Design review of a minibinder against a Bacillaceae phage protein

The target was a phage protein from Bacillaceae, or possibly one domain of it.

Target sequence: MNEQQKEFMKKQKKMIVDSLKKYFPTIPLFEDEMAEDEEKEFIKNKKYLAFVLSMGDFTPSNLGNLTQSFSIDYYSEDRDDVDETLIDIISLVEKIPTVSFVRTTKMRARAANTDRFVDVVTLDFRRFVKYECRV

Starting binder sequence: MSSEELAEIFEEILREVSGIFDVEFIEELREIVRRNIRSDLEEVIRAAKIVLRLSGDFSDDLVKQLRELIRSLEELHRERRR

The predicted pose of the binder on its target:
């Protein structure tokens, strides 16, 4: 069931991942979870720099379609180019068919009594997905 | 577990890490939980995951508590979507 739709979903997700890896080859990309050893590595040995891709919920749409939310969390430390990087991410991901940008949410985490800042930006998107539904 | 009980657990974790992060970040996380715990569990789950991804200096026990919180939030979210 849904064989073509599942292939479409896999291809689209692969296009998202490949576009980010191609344009930002020095930024590690994780799906759903960051590896536990990577979390510890960022604190001890290197500055934060990462994408985390998370596929979100489905909601109904019309005529055998679903809308699915997804997000990219962008972690960067000591960068002056966060906004410039965000517009590049938005442009890259929106080129993928059926994908629309929704919003960014920015937070800045600072370790207490330090000058160490991590910018955390969640970029929200949505995509349309067809599915086999009641006739 | 109720969303109110999970919010209390999240608040306890935020209290434990309030010496690690600055006040502004902690208050932003508290606001996200307060606004969304009844209506948008995806946002609360996202906030909890951000804390986990920044948890390099946390004790192993605290990381375990945070992972258990995320699992419980995800379970409640799935139950509400049925």
């Amino acid at each position: 069931m849904n064989e073509q739709q599942k292939e479409f979903m896999k291809k689209q997700k692969k296009m998202i991942v490949d576009s980010l890896k191609k344009y930002f080859p020095t930024i590690p990309l994780f799906e759903d979870e960051m590896a536990e050893d990577e979390e510890k590595e960022f604190i001890k040995n290197k500055k934060y720099l990462a994408f985390v891709l998370s596929m979100g919920d489905f909601t109904p749409s019309n005529l055998g379609n679903l809308t699915q939310s997804f997000s990219i969390d962008y972690y960067s430390e000591d960068r002056d180019d966060v906004d410039e990087t965000l517009i590049d991410i938005i442009s890259l991901v929106e080129k993928i068919p059926t994908v629309s940008f929704v919003r960014t949410t920015k937070m800045r985490a600072r370790a207490a009594n330090t000058d160490r800042f991590v910018d955390v930006v969640t970029l929200d998107f949505r995509r349309f997905v067809k599915y086999e539904c009641r006739v | 577990m109720s969303s109110e009980e999970l919010a209390e657990i999240f608040e306890e974790i935020l209290r434990e890490v309030s010496g690690i992060f600055d006040v502004e970040f902690i208050e932003e996380l508290r606001e996200i939980v307060r606004r969304n715990i009844r209506s948008d569990l995806e946002e609360v789950i996202r906030a909890a995951k951000i804390v986990l991804r920044l948890s390099g200096d946390f004790s192993d026990d605290l990381v375990k508590q945070l992972r258990e919180l995320i699992r419980s939030l995800e379970e409640l979210h799935r139950e509400r979507r049925r």

Every structure and outcome here was predicted by computation, not measured in a lab.

The first step, I20→T + E42→A + G56→A, probably left binding about as tight as before. Binder I20, in helix 1, had made a backbone hydrogen bond with target A112, which threonine only grazed. Alanine at 42 gave up a hydrogen bond to the backbone of target D57 but also removed a like-charge clash with it, while A56 gained packing against target I43 and K46. Gains and losses may have cancelled, and the starting binder remained the working design.

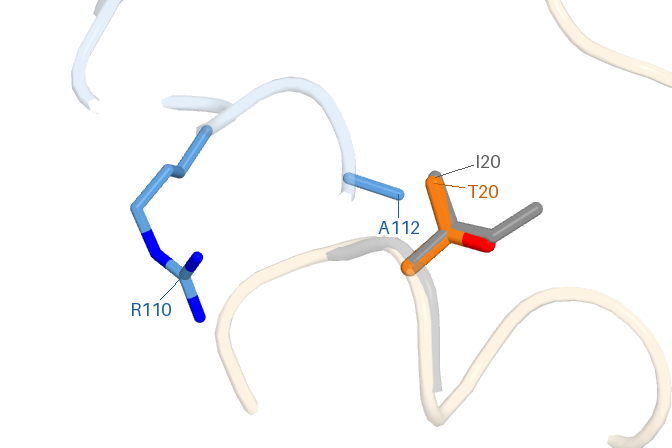
I20→T near target R110 and A112, with the old binder overlaid on the new pose, the old side chain gray, the new one orange and target residues blue. Here and below, any dashes link polar atoms that lie close in one sampled model; the discussion ignores those that don't recur across predictions.

For L54→M, the predicted effect on binding was unfavorable. The leucine, in helix 3, had rested against target Y48, Y75 and V118, and without it the binder had no reliable placement. Methionine is also hydrophobic, but its longer, unbranched chain may have fitted this patch less well.

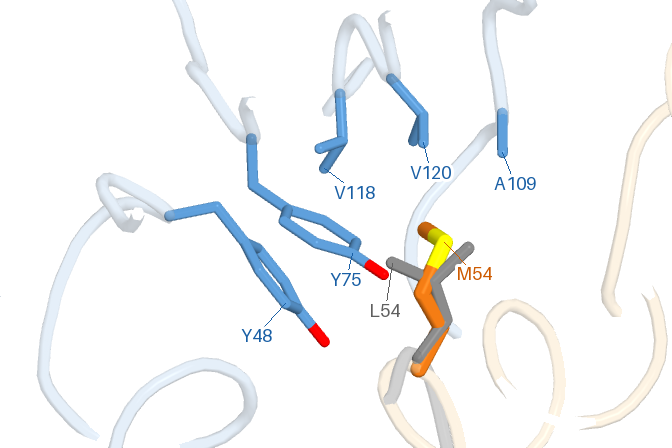
L54→M beside target Y48, Y75 and V118.

With L54→A, the modelled complex was much weaker and its arrangement uncertain. A lone methyl group probably could not reach the two tyrosines and the valine that leucine had covered.

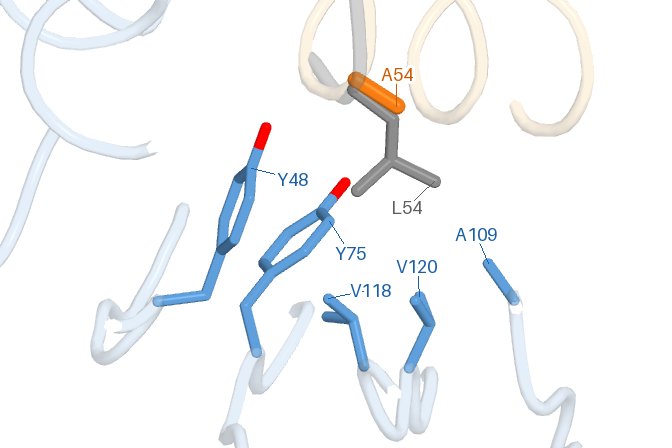
L54→A overlaid on the earlier pose, with target Y48, Y75 and V118.

The L29→E + E43→R + R53→E variant was predicted to associate far less readily than the working design, and had no clear binding position. L29, in helix 2, had packed against target M107, and E43, in helix 3, had sat near the like charge of target D124. Binder R53 had formed a salt bridge with target D73, hydrogen bonded to Y75 and the D32 backbone, and lain against V52 and Y75. Acids in place of both L29 and R53 plausibly outweighed any relief near D124, though the swaps were not separated.

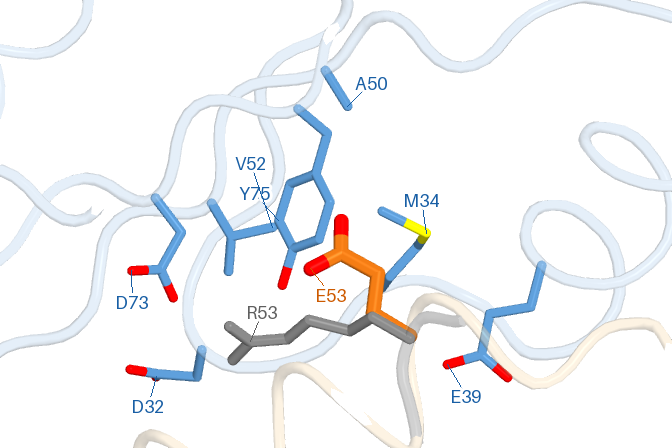
R53→E overlaid on the earlier pose, among target D32, V52, D73 and Y75.

F25→R was expected to weaken the complex greatly. The helix 2 phenylalanine had covered M107 and A109 on a target strand. The variant could not be placed with confidence, perhaps because a flexible, charged side chain was a poor substitute for a ring on that nonpolar surface.

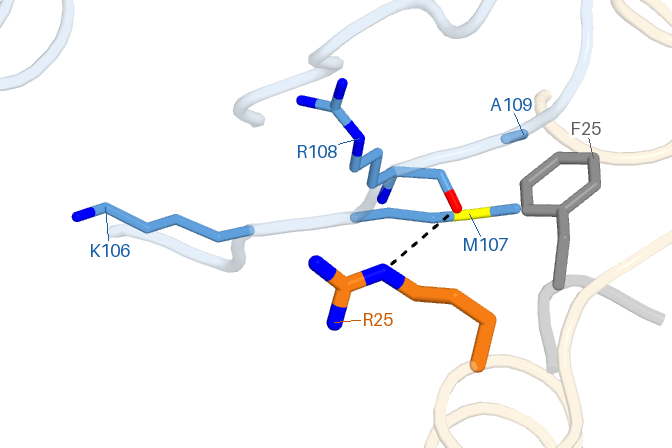
F25→R beside target M107 and A109.

Carrying D22→L + F25→L + I32→V, the binder was probably much weaker, and its docking was unresolved. Loop residue D22 had packed against target R110 and shared a backbone hydrogen bond with it. Its negative charge was removed just as the side chains facing target M107, F25 and the lightly touching I32, were made smaller. Any of these could have contributed.

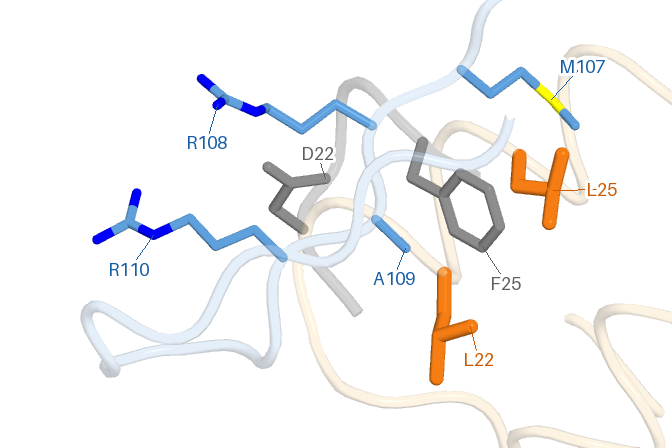
F25→L and D22→L overlaid on the earlier pose, along target M107 to R110.

R53→K probably left the binder holding the target far less tightly, with no dependable pose. Lysine kept the positive charge, so charge alone seemed insufficient. Arginine's flat guanidinium group can donate hydrogen bonds in several directions, which likely let it engage target D73, Y75 and the D32 backbone together.

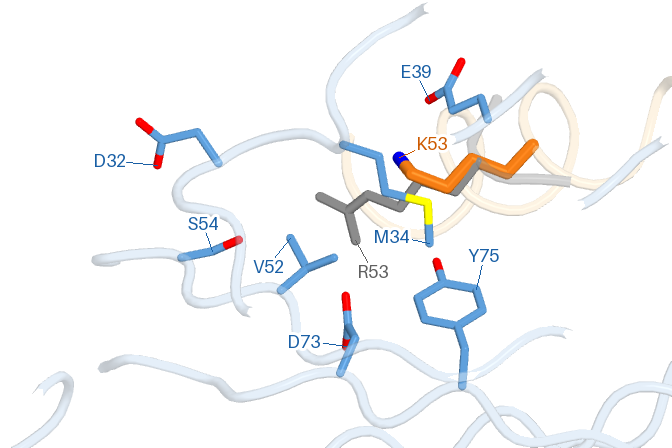
R53→K among target D32, V52, D73 and Y75.

The computed verdict on F21→V + E28→D + E42→S was strongly unfavorable. All three side chains were shortened, and the binder found no convincing position. Loop residue F21 had lain against target A109, E28 against M107, and E42 against D57. Since E42 had been replaced without net cost in the first step, the other two swaps were the likelier causes.

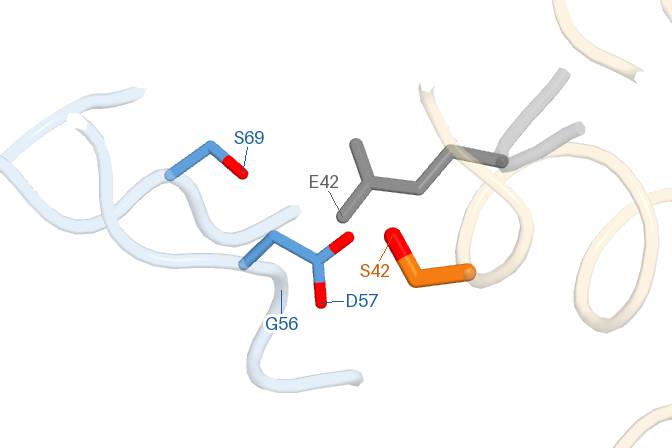
E42→S near target G56, D57 and S69.

When L52→H + L54→R + D57→F was introduced, the predicted complex was much weaker and poorly defined. Binder L52 and D57 had only brushed target E39 and I43, respectively. Putting a charge into the Y48, Y75 and V118 patch at position 54 was the obvious suspect, but it was not tested alone.

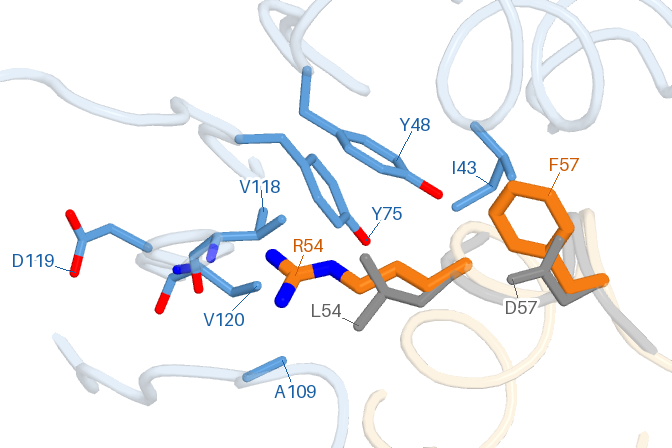
L54→R and D57→F overlaid on the earlier pose, with target I43, Y48, Y75 and V118.

The L54→W variant was modelled as associating far less readily, without a trustworthy pose. Tryptophan was probably too bulky for the space by target Y48, Y75 and V118. Alongside the alanine and methionine results, this suggested that fit mattered as well as hydrophobicity.

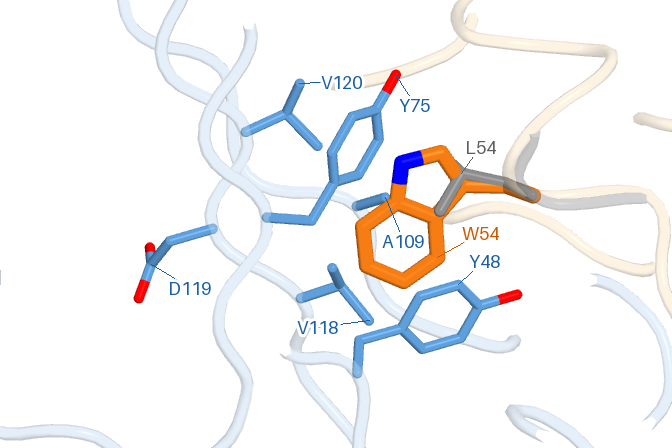
L54→W overlaid on the earlier pose, against target Y48, Y75 and V118.

G19→K + F21→L + R53→W was expected to weaken binding sharply, and no firm arrangement emerged. G19 had only skimmed target A112, and F21 had packed against A109. Tryptophan at 53 could not reproduce arginine's salt bridge to target D73, a sufficient explanation perhaps, though the other swaps may have added to the loss.

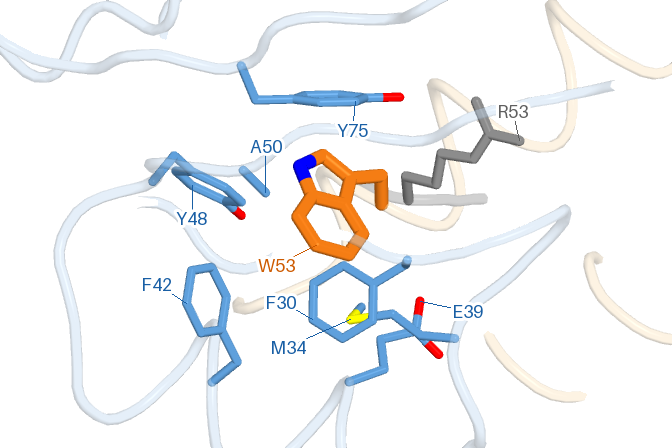
R53→W among target M34, E39, F42 and Y75.

With L54→V, the binder was probably weaker than the working design, and its placement was again uncertain. Valine is shorter than leucine and less comfortable in a helix, so it may have fallen short of target Y48, Y75 and V118. The predicted penalty was milder than for alanine, consistent with some nonpolar bulk being retained.

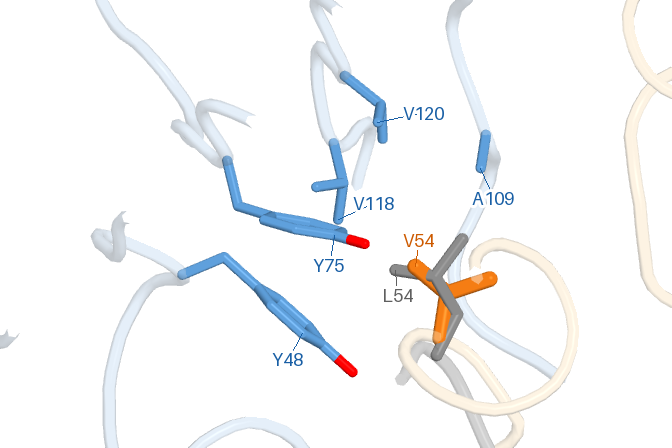
L54→V beside target Y48, Y75 and V118.

E43→D probably made binding much looser, leaving the pose undetermined. The only notable contact of binder E43 had been its proximity to the like-charged target D124, which did not explain so large a loss. Aspartate's lower helix propensity was one possible cause.

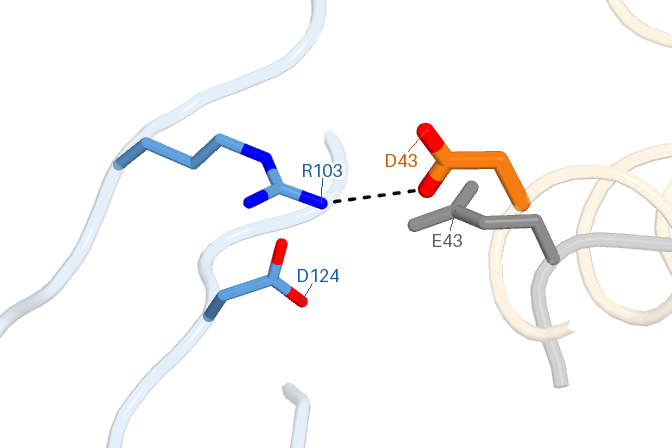
E43→D near target R103 and D124.

For E24→P, the predicted effect on binding was favorable. Neither residue made steady contact with the target, but near the start of helix 2 a proline may have stiffened the segment carrying F21, D22 and F25. Elsewhere, binder L52 gained packing against target I43, and R53 gained salt bridges with E33 and E39 while losing its bond to the D32 backbone. Binder E42 lost its hydrogen bond and packing with target D57. This variant became the working design.

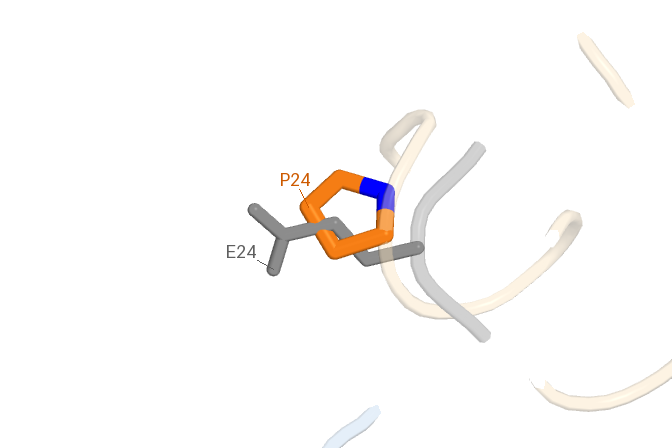
E24→P, with no target residue close enough to be drawn.

Adding G19→K + I20→Y + Q65→K gave a tighter modelled complex. Position 19 still only skimmed target A112, Y20 kept the backbone hydrogen bond to it, and position 65, in helix 4, stayed clear of the target. The contacts did not account for the gain, and no single swap could be credited. All three were carried into the working design.

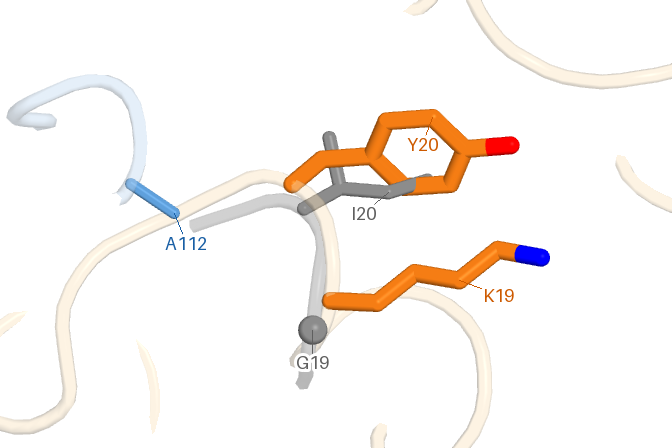
I20→Y and G19→K beside target A112.

The Y20→I + R46→Y + R67→T variant was predicted to associate far less readily than that working design, and lacked a credible pose. Binder R46 had packed against target T122, while R67, in helix 4, had formed a salt bridge with E39 and lain against K40. Isoleucine at 20 had supported the A112 bond earlier, so losing two arginines near acidic target residues seemed the likelier cause.

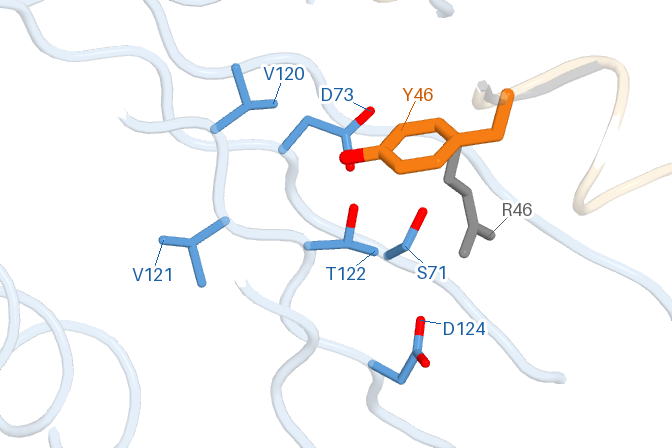
R46→Y overlaid on the earlier pose, near target D73, T122 and D124.

F21→L was expected to weaken the complex. Phenylalanine had packed against target A109, whereas leucine made only glancing contact with A109 through A112. Binder L29 also lost its packing against M107. New hydrogen bonds from binder E42 to the target D57 backbone and from R46 to S71, plus I50 packing against M107, apparently did not compensate. The swap was not kept.

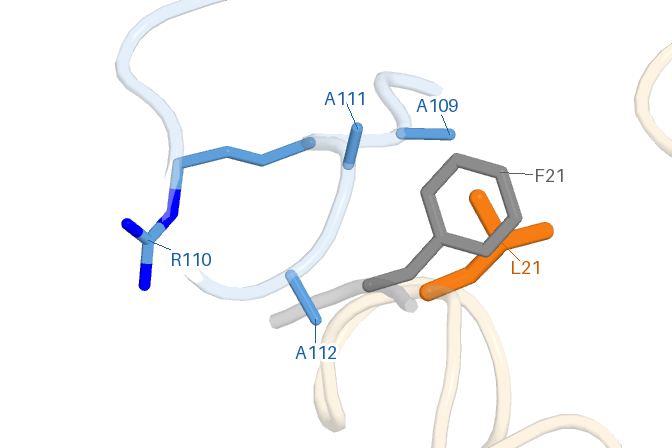
F21→L along target A109 to A112.

The best design overall was the starting binder with G19→K + I20→Y + E24→P + Q65→K. It was predicted to bind far better than the start, with a confidently modelled interface.

Final binder sequence: MSSEELAEIFEEILREVSKYFDVPFIEELREIVRRNIRSDLEEVIRAAKIVLRLSGDFSDDLVKKLRELIRSLEELHRERRR

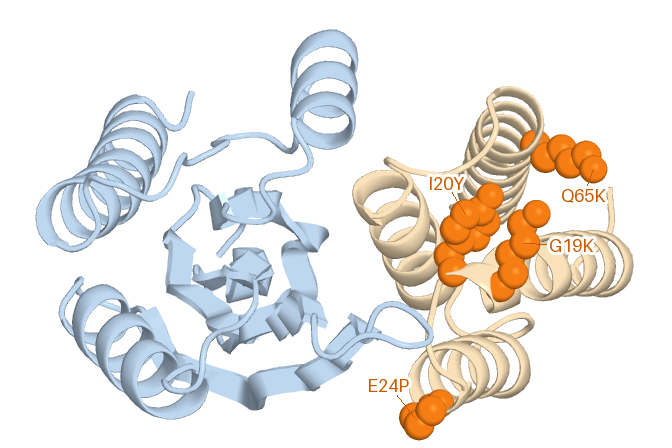
The final complex, with the target pale blue, the binder pale orange and the side chains changed from the start shown as orange spheres.

The predictions favored a binder that covered the target's nonpolar strand surface with well-fitted side chains. That meant phenylalanines at binder 21 and 25 over target A109 and M107, supported by L29 and I32, and leucine at 54 against target Y48 and V118. Binder I50 and L52 added packing against target V120 and I43, while positions 20 and 22 made backbone hydrogen bonds with A112 and R110. Arginine was preferred at binder 53, where it finally paired with target E33 and E39 and hydrogen bonded to Y75. The arginines at 46 and 67 looked worth keeping, though neither was tested alone.

The predictions argued against resizing L54, shrinking F21, putting a charge at 25, shortening E43, or replacing R53, even with lysine. The predicted gains came from leaving those positions intact and changing their surroundings, with proline near the start of helix 2 and the combined swaps at 19, 20 and 65.